User: The target is a bacterial TusA-related sulfurtransferase: MAVKFEQTGDGAYSLDVRGYSCPHPQMYTKKALEKMAAGDVLTLQFDNPSSGESILAMCESSGNELIDRADGSDGSTWKIQKA

The starting nanobody is: QVQLQESGGGLVAAGGSLRLSCAASGNVSSIEEIGWYRQAPGKERELVASIDTIDLLLYADSVKGRFTISRDNAKNTVYLAMASLKPEDTAVYYCAAVVNEDGDKFLSNVGAVDYWGQGTQVTVSS

Here is the predicted structure of the unmutated complex.
Amino acid sequence: MAVKFEQTGDGAYSLDVRGYSCPHPQMYTKKALEKMAAGDVLTLQFDNPSSGESILAMCESSGNELIDRADGSDGSTWKIQKA
Amino acid sequence: QVQLQESGGGLVAAGGSLRLSCAASGNVSSIEEIGWYRQAPGKERELVASIDTIDLLLYADSVKGRFTISRDNAKNTVYLAMASLKPEDTAVYYCAAVVNEDGDKFLSNVGAVDYWGQGTQVTVSS
């Protein structure tokens, strides 16, 4: 099943991994960030609660920075800046 | 080596649809990412859409919601389904591929592209 990764503006991207379970949200988020230039911002949507921990760990180890987060009952929307 | 051959271009009225095909041959297992660029007269080549080995799809802002990239691994073929075509979509469309397991080569960087097709013309009349 394909994962939608879209440019939303100059230096801005979106990735929607809602409906995926571990390890796919972290795996796709890592791959998407690798395709982006330094300073670009990814808006990430996911709804698996355990994915947040994996994604934070990936950001910490790779140097990518979580710059905004919105968590709700229907899932999360985070912004991650490429290092 | 990899060879890429596009097909499916042509003339279509605004609002119409086309499907482009890119048949890959040669060492196709080495392809890490494959997709489509386009070049309008007097403009630089721009990325349209790409797909990688884990089915992560990238779309340019100008085509999102109208174009769909897909692939058929049995045929080593990548497709670009283009709907709601506009005159500004008029361009030569190029299939492009990146091969390189070592790292940081991505189709989104035009300078990193390893293989190009010959191009297929898409013309959208108003």

Reply: All structures and binding effects here are computed from modelled interfaces, not measured.

User: With each chain numbered sequentially, what does L58F/F106Y do in the nanobody?

Reply: It is predicted to improve binding greatly and becomes the incumbent. In CDR2, F58 keeps leucine's contacts with target F5 and Y13 and also reaches Q7. In CDR3, Y106 still rests against target helix residues E34 and K35 and adds a hydrogen bond to E34. Binder Y59 also gains contact with target K4. Both a broader ring and an added hydroxyl plausibly help, but their shares cannot be separated.

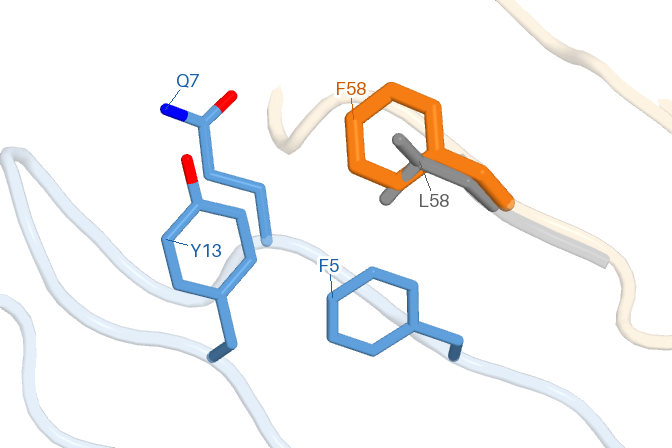
L58F beside target F5, Q7 and Y13, with the old side chain gray, the new one orange and target residues blue. Dashes in these pictures mark polar contacts in a single prediction; the description keeps to bonds found in a majority of the models.

User: What about D52L/D55E/L57G in CDR2?

Reply: The predicted effect is strongly negative. In the incumbent, D52 forms salt bridges with target K31 and K35, while D55 and L57 pair with the target strand's backbone. The variant has no reliable placement, so I can only infer that losing a charge and loosening the strand with glycine are costly.

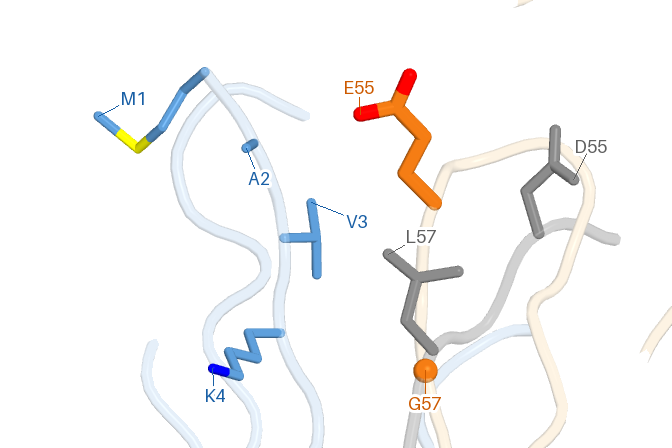
L57G and D55E near target A2, V3 and K4.

User: And D55T/L56F?

Reply: This pair is predicted to impair binding severely. Binder D55 bonds to the backbone of target V3, and L56 nestles between target strand residues V3 and F5 and helix residues Y28, K31, A32 and K35. Phenylalanine may overfill that space, though the new arrangement is uncertain and D55T could contribute.

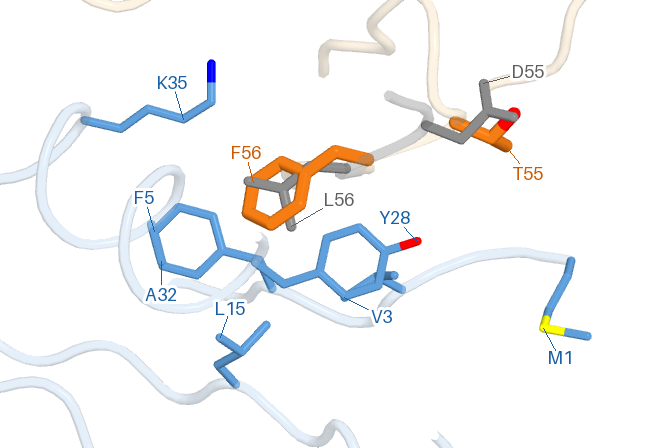
L56F and D55T with target V3, F5, Y28, A32 and K35.

User: How does I54K/Y59A fare?

Reply: It has a large negative predicted effect. Both CDR2 positions keep their backbone hydrogen bonds, but position 54 loses its packing against target Y28, and position 59 no longer lies against target K4 and E6. Binder K64 also loses E6. Backbone pairing alone seems insufficient, and a lysine beside target K31 may add repulsion.

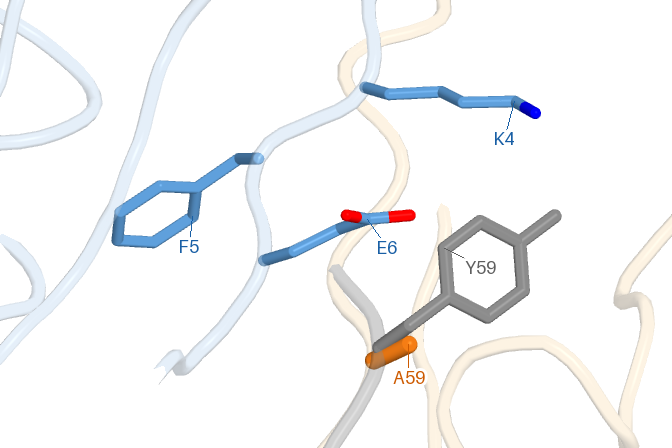
Y59A beside target K4, F5 and E6.

User: What happens with D55Y/D102Y/S108T?

Reply: This design is predicted to improve binding, and all three substitutions carry forward. Like the aspartate before it, Y55 touches target A2 and pairs with the V3 backbone. In CDR3, T108 keeps serine's hydrogen bond to the target K35 backbone, and position 102 has no lasting contact either way. These unchanged contacts do not explain the gain.

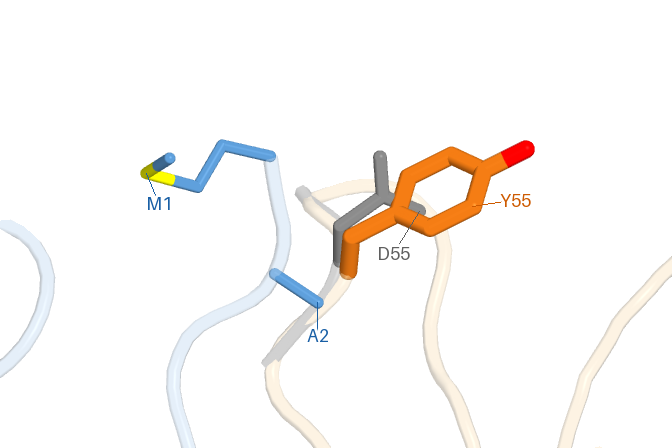
D55Y near target M1 and A2.

User: What does E33D/I54L do?

Reply: It is predicted to impair binding sharply. D33 in CDR1 retains the salt bridge to target K35, and L54 still meets target Y28 and K31. Their neighbours change, however: binder D52 loses its bridge to K35, and L56 loses target A32 and K35. New contacts from binder S50 and F58 to K35, and from Y106 to K31, apparently do not compensate. The shorter acid or the altered branching may disturb the fit against the helix.

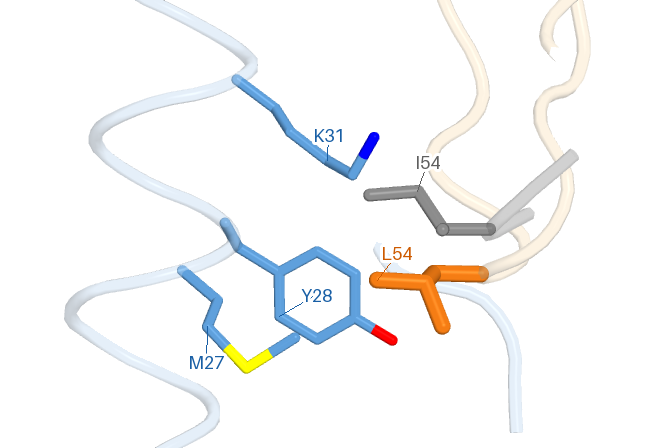
I54L beside target M27, Y28 and K31.

User: And F58L/D104Y/Y106F?

Reply: Predicted binding is far worse, with no dependable model of the complex. The design restores the starting residues at 58 and 106, presumably giving up the reach to target Q7 and the hydrogen bond to target E34. That agrees with the first design, although replacing D104, a CDR3 residue without a stable contact, could also matter.

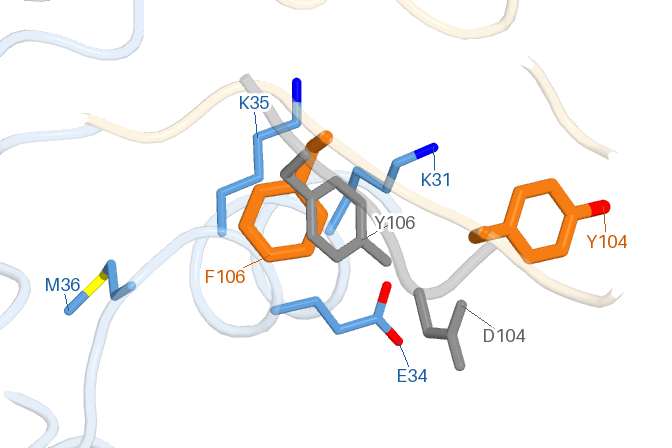
Y106F and D104Y, laid onto the earlier design's pose, with target K31, E34, K35 and M36.

User: What about I54Y/L57W/F58H?

Reply: The effect on predicted binding is strongly negative. In the incumbent, I54 lies against target Y28 and K31, L57 against A2, and F58 against F5, Q7 and Y13. Larger rings at 54 and 57 may crowd CDR2, and histidine may be too polar for the aromatic patch, but the variant's placement is too uncertain to tell.

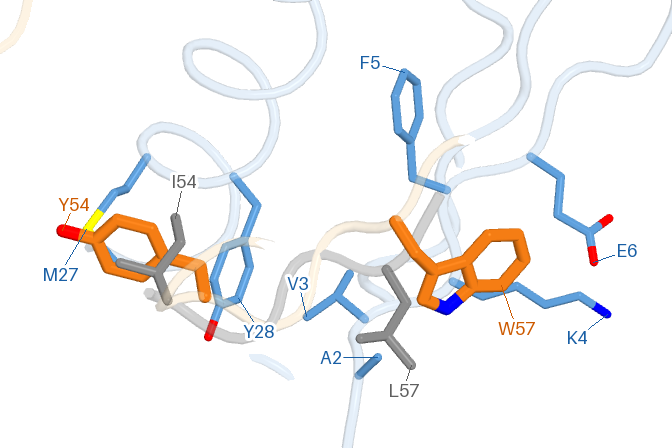
L57W and I54Y with target strand residues A2 to E6, plus M27 and Y28.

User: How does N109R/V110P/G111E in CDR3 compare?

Reply: Its predicted effect is positive, making it the incumbent. None of the old residues touches the target steadily, nor does P110 or E111. R109 sits near target K82, a like charge that would ordinarily be unfavorable. The contacts do not account for the gain, though proline might steady the loop.

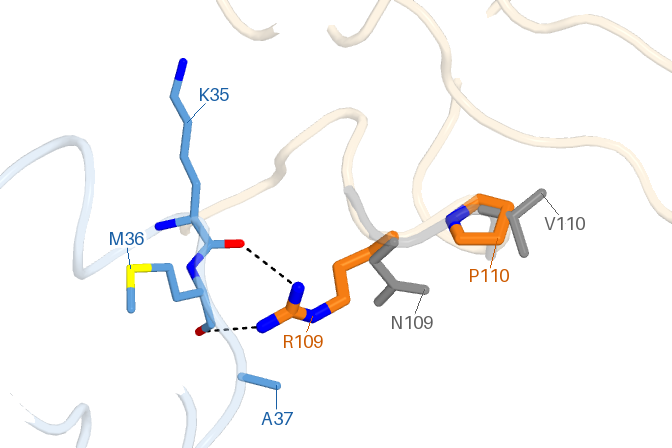
N109R and V110P near target K35, M36 and A37.

User: What follows from Y55G/L57I/T108G?

Reply: These substitutions are predicted to impair binding greatly. Binder Y55 and L57 pair with the target strand, and T108 bonds to the target K35 backbone. Glycines could loosen both regions, and G108 has no hydroxyl to offer, but no trustworthy pose emerges to show the new contacts.

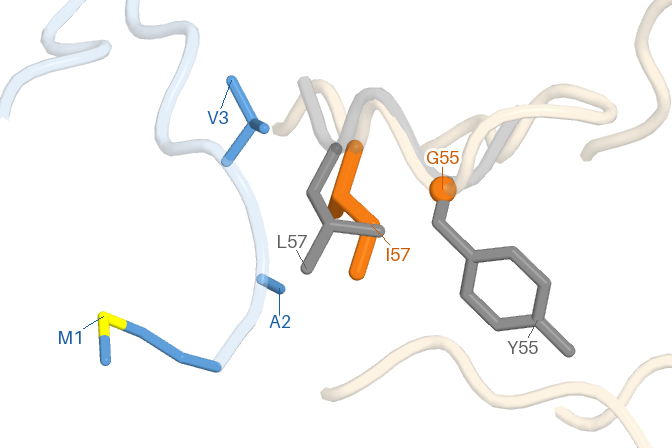
L57I and Y55G beside target M1, A2 and V3.

User: And Y106D/T108R?

Reply: A large negative effect is predicted, and the binding geometry is unresolved. Aspartate replaces a ring that lies against target E34 and K35 with a charge that may repel E34. Arginine replaces the small hydrogen-bonding partner of the K35 backbone with a long cation near that lysine. Either could be responsible.

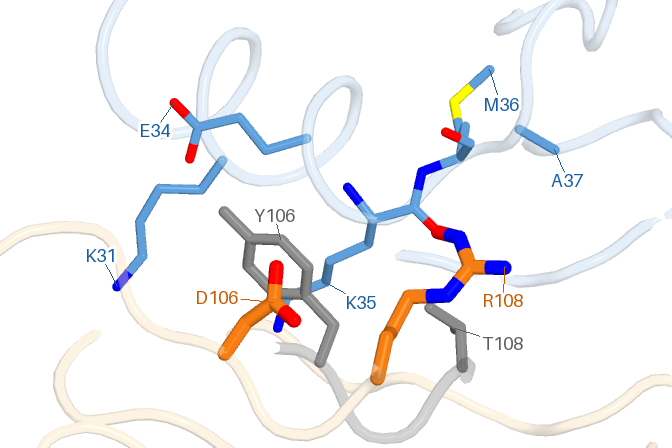
T108R and Y106D with target K31, E34, K35 and M36.

User: What does E32D/E101D change?

Reply: Predicted binding is essentially unchanged, so the incumbent stays. Shortening E32 in CDR1 removes its salt bridge with target K31, which suggests that this bridge is dispensable. Position 101 in CDR3 makes no persistent contact with either acid in place.

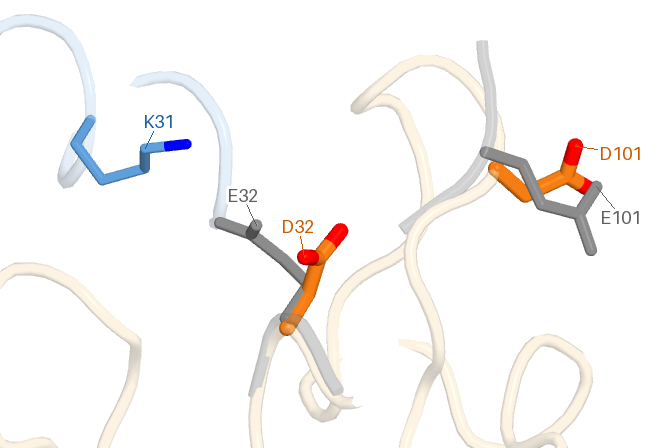
E32D and E101D with target K31.

User: What if E101D comes with D104P?

Reply: The predicted effect is neutral, and neither substitution is kept. Neither CDR3 position engages the target consistently before or after, which may explain the tolerance.

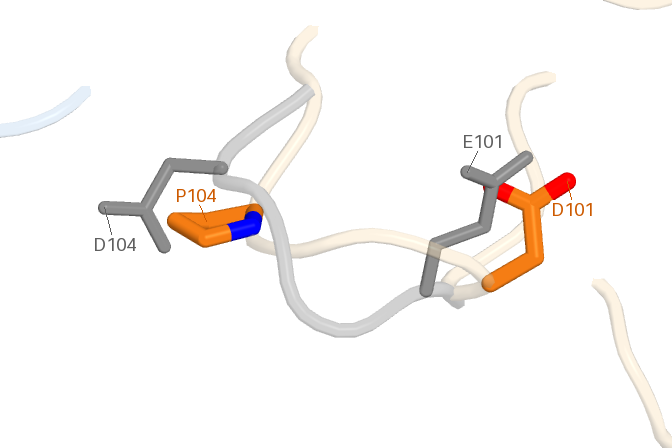
D104P and E101D, with no target residue close enough to draw.

User: How about T108Y/R109D?

Reply: This design is predicted to impair binding heavily. Y108 leans against target K35 but loses threonine's hydrogen bond to its backbone. D109 removes the like charge near target K82 without forming a salt bridge. The lost hydrogen bond is a plausible cause, though not an isolated one.

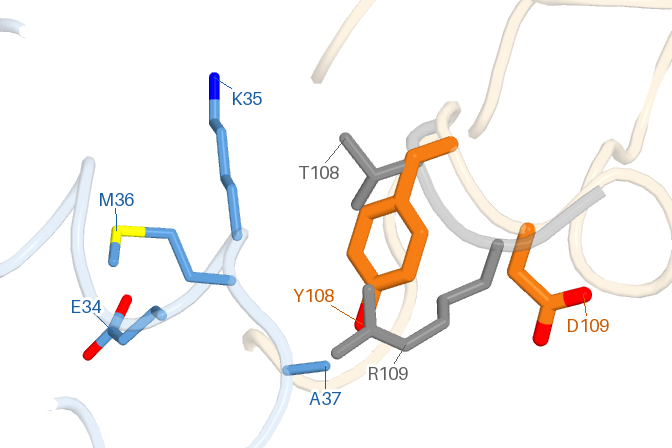
T108Y and R109D near target E34, K35, M36 and A37.

User: And V28T/D104P?

Reply: Binding is predicted to stay about level, leaving the incumbent in place. Neither binder position 28, in CDR1, nor 104 holds a target contact before or after. Binder D52 gains a salt bridge to target K31, and Y106 also touches that lysine, without evident benefit.

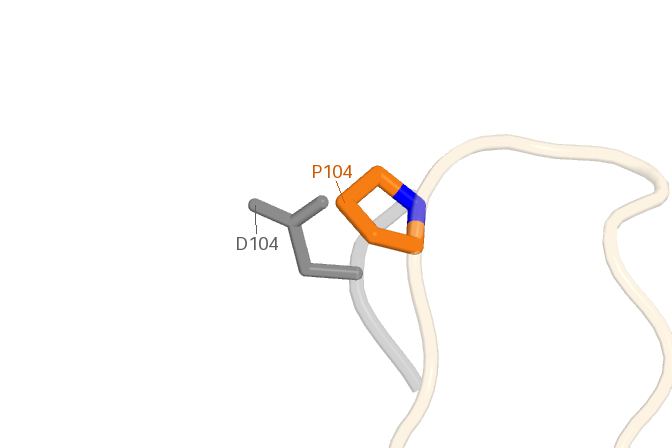
D104P, with no target residue near enough to show.

User: What about combining them as V28T/E101D/D104P?

Reply: Again no appreciable change is predicted, and the incumbent stands. All three positions remain without stable target contacts. The bridge from binder D52 to target K31 reappears, further suggesting that extra pairing with K31 adds little.

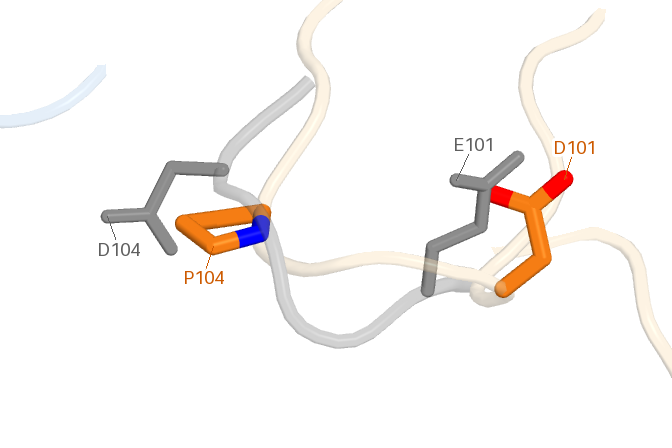
D104P and E101D, with no target residue within drawing range.

User: What does Y55L/F58M/T108S do?

Reply: Its predicted effect is strongly negative. L55 preserves the contacts with target A2 and V3, and S108 still bonds to the target K35 backbone. M58 keeps target F5 but loses Q7 and Y13. That points to the missing ring at 58, although the other substitutions may share the cost.

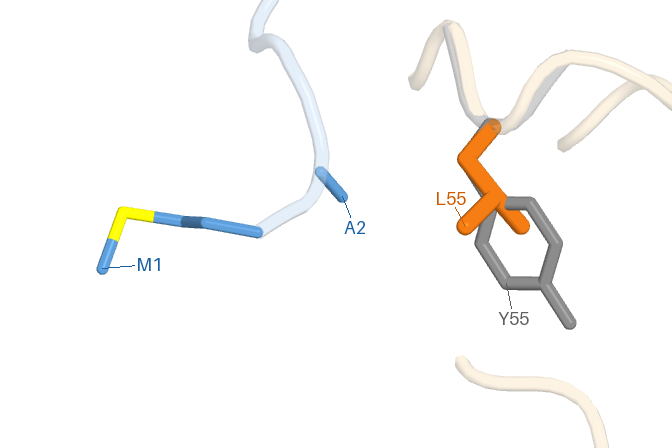
Y55L beside target M1 and A2.

User: Which design is best overall?

Reply: The incumbent carrying D55Y/L58F/D102Y/F106Y/S108T/N109R/V110P/G111E is predicted to bind far better than the start, with a confidently modelled interface.

Its sequence is: QVQLQESGGGLVAAGGSLRLSCAASGNVSSIEEIGWYRQAPGKERELVASIDTIYLLFYADSVKGRFTISRDNAKNTVYLAMASLKPEDTAVYYCAAVVNEYGDKYLTRPEAVDYWGQGTQVTVSS

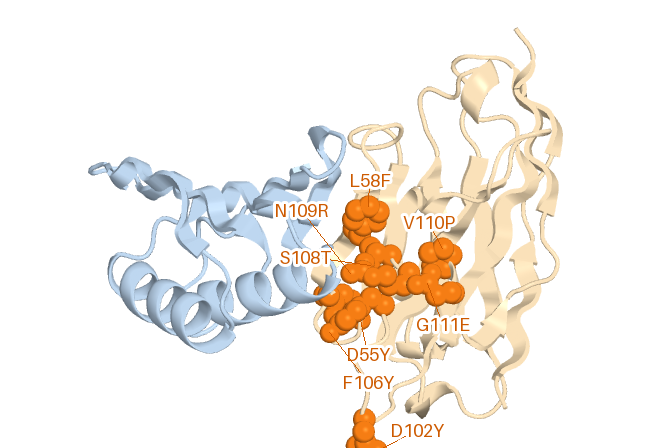
The final complex, with the target pale blue, the binder pale orange and side chains that differ from the start as orange spheres.

User: What does this target want from a binder?

Reply: The predictions favor a CDR2 strand whose positions 55, 57 and 59 pair with the backbone of target V3, F5 and Q7, supported by well-fitting side chains. These are I54 against target Y28 and K31, L56 between strand and helix, F58 over target F5, Q7 and Y13, and Y59 along target K4 and E6.

At the helix, they favor binder acids E33 and D52 around target K35, Y106 hydrogen-bonded to target E34, and a small hydroxyl side chain at 108 for the K35 backbone. Salt bridges to target K31 seem less important, and binder positions 28, 32, 101 and 104 tolerate some change.

Designs with glycine in the pairing strand, added bulk at 54, 56 or 57, replacements for F58, or charges at 54, 106 or 108 all fare poorly in the predictions, as does even the conservative E33D/I54L. Because every design changes several residues, these preferences for individual positions remain inferences.